A methionine in the first helix of the target, the Clostridium UPF0102 protein CP373A1_07090, offers a flexible, oily side chain at the heart of the site addressed here by a 91-residue minibinder. All structures are computed, and so is every verdict on whether a swap strengthens, weakens or maintains binding; nothing is measured.

Target sequence: MKNMKKLLGNHGEDIAANYYLNNGYTILDRNFLIKKGEMDLIVKKNDVIVFVEVKSRSNNSFGTPCESVTFSKQKNIKYLSKYYLTIHNLYNYYVRYDVAEIYFNYYDNSYKLNIISDAFR

Starting binder: HRPGMTKEEREYERKLDYYAALIQLVIFTQIQMKHAKGGDPENLARLKEIQAEVDAVIREFDAGGDLEEIMKKIEKIAEELMAVMKKIRSQ

Modelled complex:
């Protein structure tokens, strides 16, 4: 069920966004989309801008291995981040790349959040 | 699907999955109704309509309704709920 999977992912993005808000970040953008791809979440605190990849999964599928962000995905995220900074004139900020992992229990609607700060450079 | 599953076993697994999805739609709609309070009243009104749609699909499921039609309705409701969630986030 494709839309149910997207709905779960959207809920996971809300959880991640609330984590950053509760930790003193402001949300610059969500689901920033261009032809080359999408950035899930972009946040800012002081002189640091963080580009966040959100990964959600549930226990109603076969096996749930933790996936790292591939080198190809990292390269694309870095491209998108430079583009974003350029079109919004966001110069002289430190840049960080985070991964937010959300593990849903589909049957009791619980979740576990794992934030990997500075997941790659 | 696992190899060697009978038709009856495949149907049972689908029923479990669709039931879980219906429960998730109930819970997510209720969560969004809580988030919509105090905001644009159109969002809450739409969530009440979505809640009624989910309840109707649950009645079809409980009555042994066609699983393919139930799956289509689940998917449509999920799309509708995501559209309202987007509106709520932007406020």
């Amino acid at each position: 069920m494709k839309n149910m999977k997207k709905l779960l992912g959207n809920h996971g993005e809300d959880i991640a966004a609330n984590y950053y808000l509760n930790n003193g970040y402001t949300i610059l953008d969500r689901n920033f989309l261009i032809k080359k791809g999408e950035m899930d979440l972009i946040v800012k605190k002081n002189d640091v801008i963080v580009f966040v990849e959100v990964k959600s999964r549930s226990n109603n599928s076969f096996g749930t291995p933790c996936e790292s962000v591939t080198f190809s995905k990292q390269k694309n995220i870095k491209y998108l981040s430079k583009y974003y900074l350029t079109i919004h004139n966001l110069y002289n900020y430190y840049v960080r790349y985070d991964v937010a992992e959300i593990y849903f229990n589909y049957y009791d609607n619980s979740y576990k959040l794992n934030i990997i700060s500075d997941a790659f450079r | 699907h696992r190899p060697g599953m009978t038709k009856e076993e495949r149907e049972y697994e689908r029923k479990l999955d669709y039931y879980a999805a219906l429960i998730q739609l109930v819970i997510f709609t209720q969560i969004q109704m809580k988030h919509a309070k105090g905001g644009d009243p159109e969002n809450l009104a739409r969530l009440k309509e979505i809640q009624a749609e989910v309840d109707a699909v649950i009645r079809e499921f409980d009555a042994g309704g066609d699983l393919e039609e139930i799956m289509k309705k689940i998917e449509k409701i999920a799309e509708e709920l995501m559209a309202v969630m987007k509106k709520i986030r932007s406020q």

That methionine is M4, and its helix also presents L7, L8, H11 and D14, while nearby target loops supply F62 and Y106. The binder meets this surface with helices 1 and 3. Each variant is compared with the parent sequence, meaning the best design so far, and all swaps are in the binder.

What happens when Q24L and Q32E are made together in helix 1? The variant is a better predicted binder and becomes the parent sequence. Q24 lay against the target's Y106, whereas L24 touches both F62 and Y106, rings that suit a hydrocarbon side chain. Q32 had no steady partner, while E32 hydrogen-bonds to the target's H11 but sits near the like charge of D14. Either swap could account for the gain.

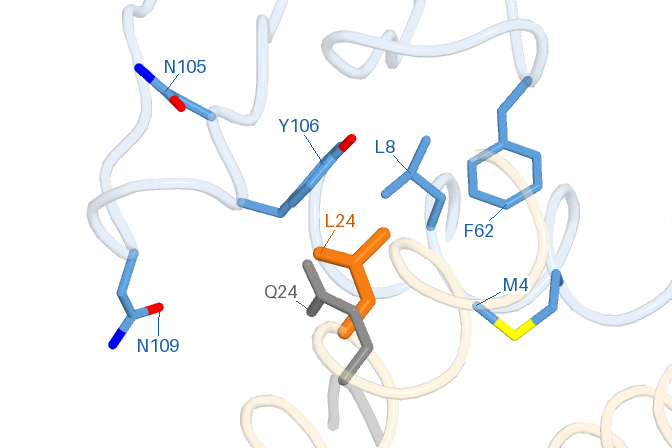
Q24L, with the old side chain in gray, the new one in orange, and target residues including M4, F62 and Y106 in blue. Dashes in these pictures mark polar contacts in a single prediction; the description keeps to bonds found in a majority of the models.

How does E75Y in helix 3 fare? It gives a far poorer predicted binder. E75 rests against the target's M1, K2 and N3 and hydrogen-bonds to the backbone of K2, N3 and M4; with tyrosine, the binder cannot be placed reliably. Backbone NH groups at the start of a helix lack partners within it, so the glutamate probably acts as a cap that a neutral ring cannot replace.

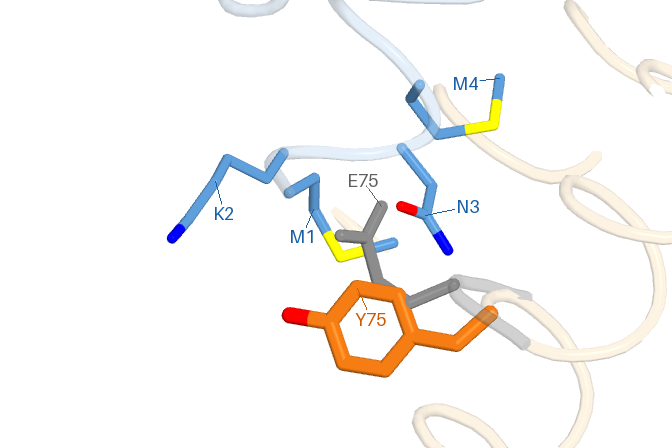
E75Y beside target residues M1, K2, N3 and M4.

What does M85H do, farther along helix 3? Predicted binding is about the same, and the parent sequence keeps M85. The methionine leans on the target's H11, while histidine instead meets N10 and hydrogen-bonds to D14. The binder's I23 and R89 also gain packing against target Y106 and D14, respectively. One set of contacts appears to be worth roughly as much as the other.

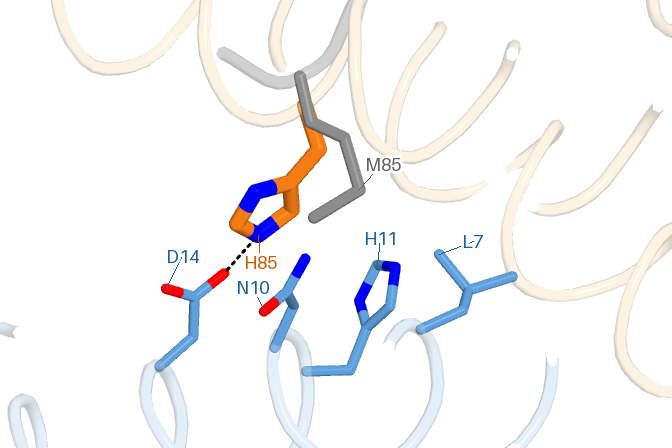
M85H with the target's L7, N10, H11 and D14.

Suppose helix 1 takes A21L: what follows? A poorer predicted binder results. Leucine touches the same target residues as alanine, namely M1, M4 and F62, but the surroundings shift: the binder's Y18 loses contact with M1, and its E75 gains a hydrogen bond to the M1 backbone. The extra bulk may be displacing the tip of the target chain from a space that alanine already fills adequately.

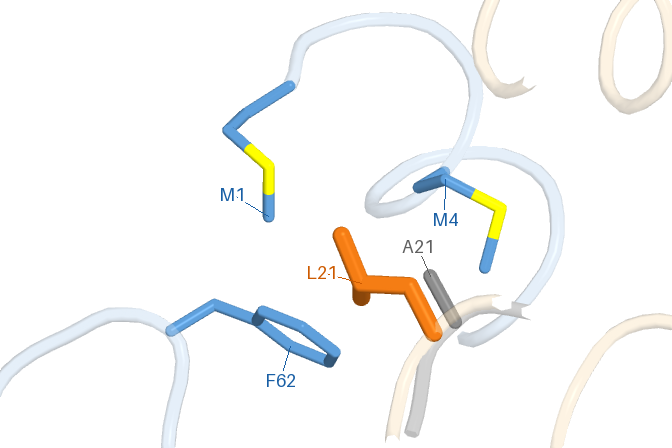
A21L among target residues M1, M4 and F62.

What comes of pairing E75F with M82Q in helix 3? This variant is a far poorer predicted binder. No dependable arrangement of the complex emerges, whereas in the parent sequence E75 bonds to the target backbone and M82 lies across the target's N3, K6 and L7. Given the result for E75Y, losing the cap could be explanation enough, so the effect of M82Q remains unknown.

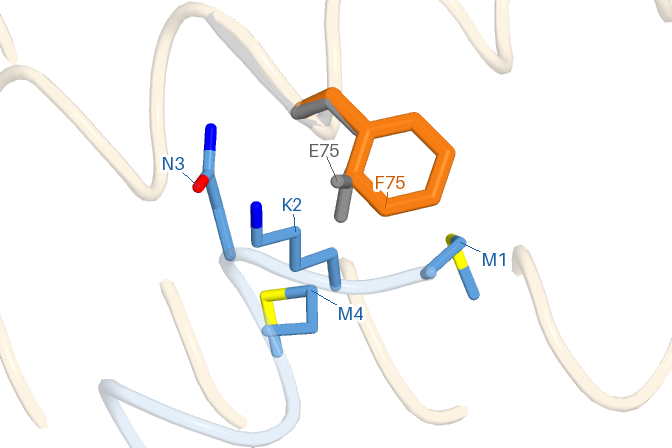
E75F near target residues M1 to M4, with the variant laid onto the parent's pose.

Where does I27G in helix 1 leave the design? It is a better predicted binder, and G27 joins L24 and E32 in the parent sequence. Isoleucine pressed against the target's N109, which glycine hardly reaches, and the binder's A21 also loses touch with target M1. These contacts do not explain the gain. Possibly a branched, oily group fits awkwardly beside the polar asparagine, and removing it outweighs glycine's usual cost in a helix.

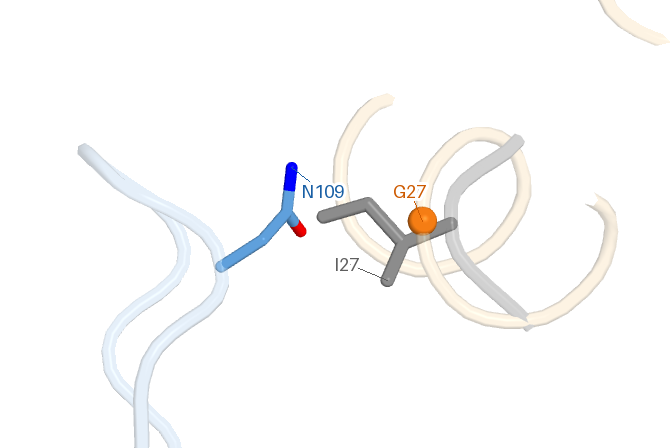
I27G next to the target's N109.

What is the effect of A78L in helix 3? The swap makes a far poorer predicted binder. A78 sits against the target's N3 and M4, and with leucine there the complex has no trustworthy geometry. The helices probably approach so closely that a methyl group fits but a larger side chain wedges them apart, just one turn from the binder's E75.

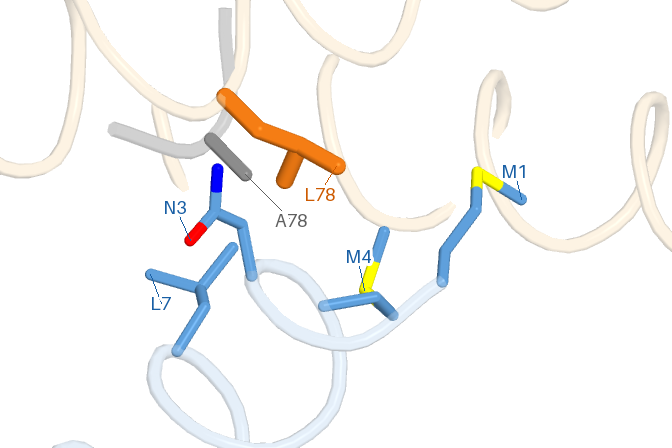
A78L with target residues M1, N3, M4 and L7.

How does M85Q compare with the parent sequence? It is an equally good predicted binder, more or less, and is not carried forward. Glutamine gives up methionine's contact with the target's H11 to touch and hydrogen-bond with N10. Elsewhere, target M1 gains the binder's A21 as a neighbor and loses I74. As with histidine, this polar stretch of the target helix seems to offer alternative partners of similar value.

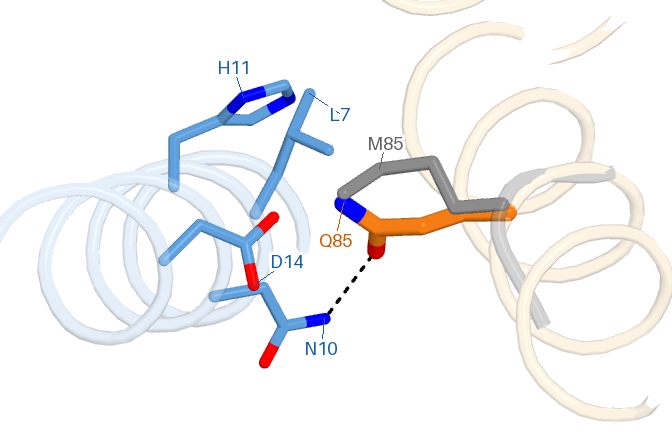
M85Q alongside target residues L7, N10, H11 and D14.

And what of D17A in helix 1? Predicted binding hardly changes, so D17 stays. The aspartate lies against the target's F62, while alanine only brushes M1, N60 and F62. A carboxylate is an indifferent partner for an aromatic ring, which may be why giving up this contact costs so little.

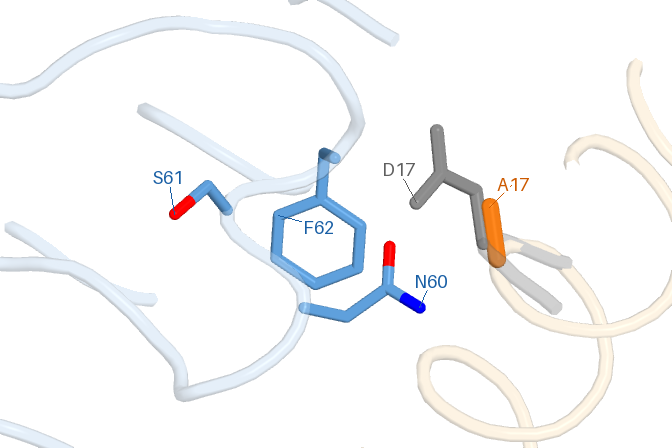
D17A by the target's N60, S61 and F62.

What does E75Y do now that the parent sequence carries G27? Once more the variant is a far poorer predicted binder. Glutamate still touches the target's M1 and N3 and bonds to the backbone of K2, N3 and M4, and tyrosine again leaves the binder's placement uncertain. The improvement in helix 1 apparently does nothing to relieve the need for the cap.

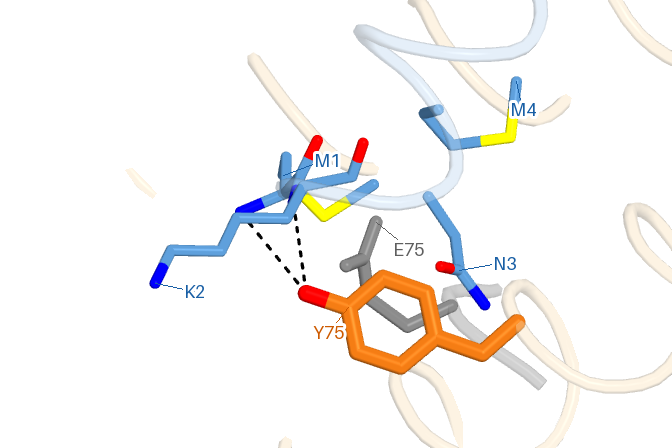
E75Y in the G27 background, with target residues M1 to M4.

What results from combining F28H in helix 1 with M82E in helix 3? Together they yield a far poorer predicted binder. F28 normally nestles among the target's L7, L8, H11 and F104, and M82 covers N3, K6 and L7; the variant has no reliable docking position. Both swaps bring polar groups toward the oily L7, where burying them is likely to be costly, but their shares of the loss cannot be separated.

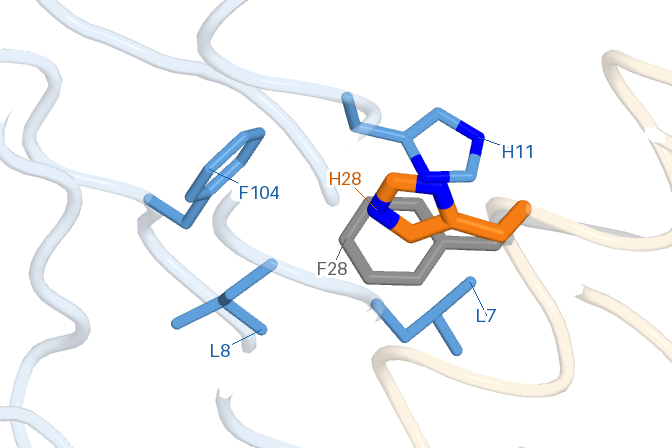
F28H with target residues L7, L8, H11 and F104, the variant superimposed on the parent's pose.

How does the single swap F28G turn out? It too is a far poorer predicted binder. Glycine loses the ring's contacts with the target's L7, L8 and F104 and scarcely grazes H11. Here the effect belongs to position 28 alone, and it suggests that phenylalanine fills a hydrophobic hollow between the target's helix and strand. Glycine thus has opposite effects at adjacent binder positions, presumably because 27 and 28 face different surfaces.

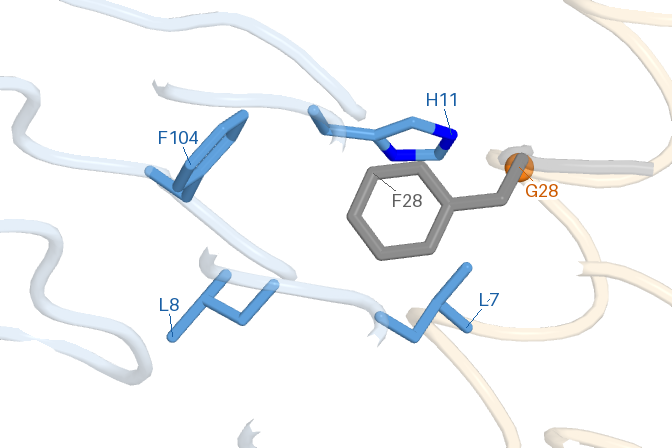
F28G amid the target's L7, L8, H11 and F104.

What happens with I23K in helix 1? A better predicted binder emerges, and K23 enters the parent sequence. Like isoleucine, lysine rests on the target's Y106, but the position now also makes a backbone hydrogen bond with target N109. The binder's I74 meanwhile loses contact with target M1. Lysine's carbon chain can lie along a ring while its charged tip stays in water, and the new bond may reflect a closer fit to the target.

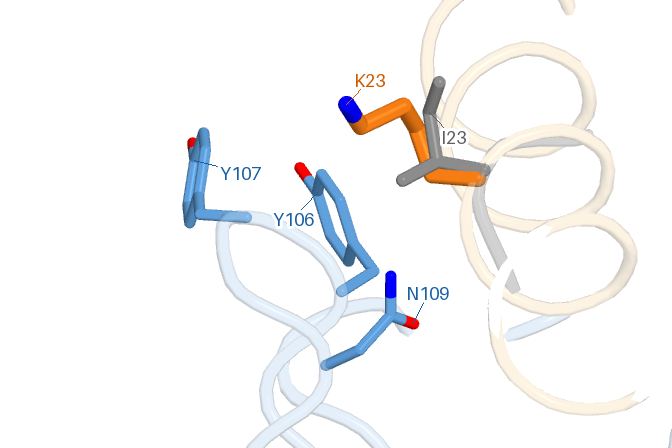
I23K near target residues Y106, Y107 and N109.

How do E75I and M82W perform together in helix 3? The pair produces a far poorer predicted binder. Isoleucine makes none of glutamate's hydrogen bonds to the target backbone and only skims M1. Tryptophan retains the target's K6 and L7 but exchanges N3 for N10, and the binder's A21 and I74 both come away from target M4. The missing cap fits the other results at position 75, although the bulky tryptophan may contribute.

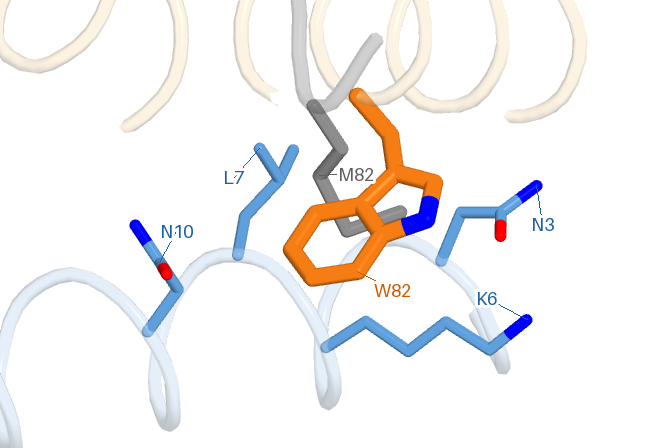
M82W with the target's N3, K6, L7 and N10.

What does L25V in helix 1 bring? The variant is a comparable predicted binder, and L25 is retained. Both side chains touch the target's M4, while target M1 trades the binder's M71 for I74. A somewhat shorter hydrophobic group seems sufficient on this side of M4.

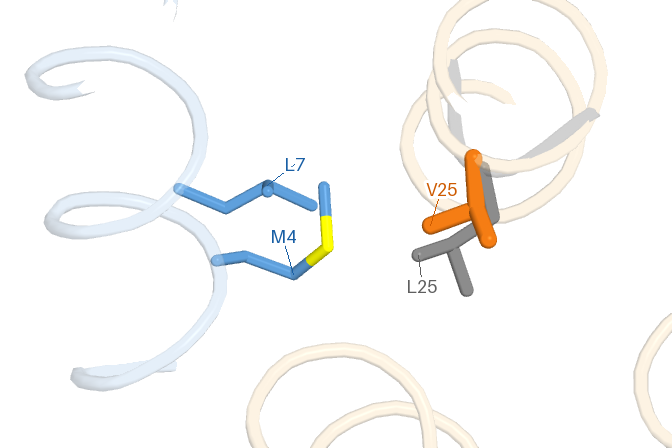
L25V beside target residues M4 and L7.

If helix 1 receives both Y19L and L24Q, what is the outcome? The design becomes a far poorer predicted binder. Y19 lay against the target's Y106, with which leucine has only a glancing contact. Glutamine at 24 leaves the target's M4, F62 and Y106 and touches F104 instead. Breaking up this hydrophobic cluster is a plausible cause, consistent with the earlier gain from the pair containing Q24L, but neither swap is tested alone.

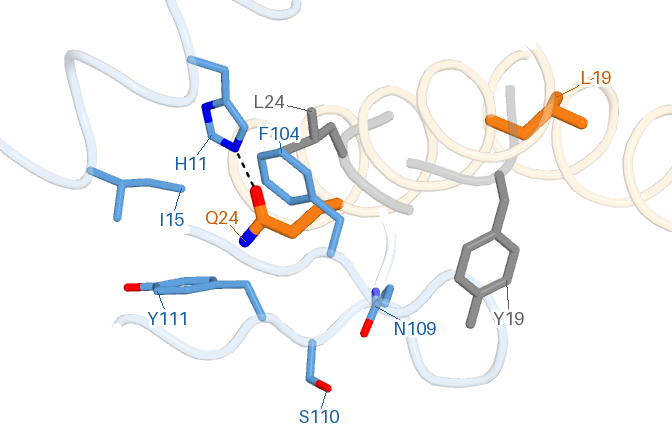
L24Q and Y19L with target residues including H11, F104 and N109, the old binder laid onto the new pose.

What does L24K do by itself? It makes for a far poorer predicted binder, and the parent sequence stands. Leucine bridges the target's M4, F62 and Y106, whereas the lysine variant cannot be positioned with confidence. A charge probably has little access to water in this cluster, in contrast to the lysine next door at 23.

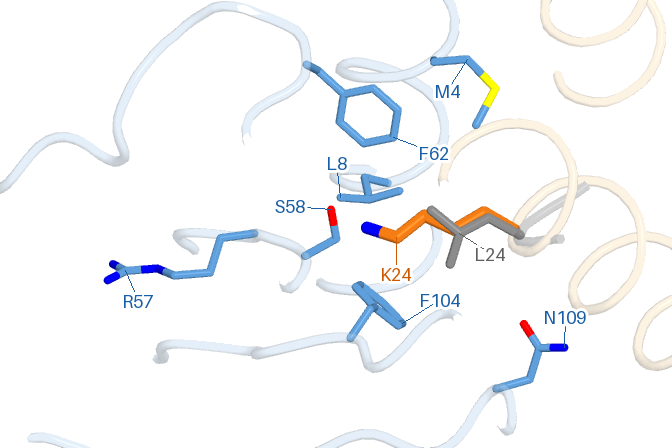
L24K with target residues including M4, L8, F62 and F104, the variant laid onto the parent's pose.

The best design overall carries I23K, Q24L, I27G and Q32E. It is a far better predicted binder than the start, and its interface is modelled with confidence.

Final binder: HRPGMTKEEREYERKLDYYAALKLLVGFTQIEMKHAKGGDPENLARLKEIQAEVDAVIREFDAGGDLEEIMKKIEKIAEELMAVMKKIRSQ

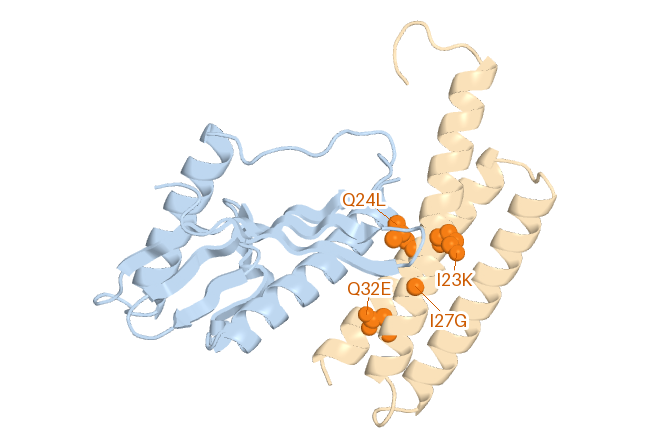
The whole final complex, with the target in pale blue, the binder in pale orange, and side chains that differ from the start as orange spheres.

Against this target, the predictions favor a binder that caps the start of the first helix and covers the hydrophobic surface beside it. Binder positions 75, 28 and 24 appear to carry the interface. They call for a glutamate at 75 to bond with the target backbone from K2 to M4, a large nonpolar ring at 28 against L7, L8, H11 and F104, and a leucine at 24 among M4, F62 and Y106. Where the chains run close, at 21 and especially 78, alanine is favored over leucine.

Near the target's Y106 and N109, the predictions prefer lysine at binder position 23 and glycine at 27 to isoleucine. They tolerate alanine at 17, valine at 25, and histidine or glutamine at 85. The binder's Y19, E32 and M82 are reasonable to keep, though each is changed only alongside another swap. The changes to avoid are an aromatic or aliphatic group in place of the capping glutamate, added bulk at the close-set alanines, loss of the ring at 28, and a positive charge, or probably any strongly polar group, at 24.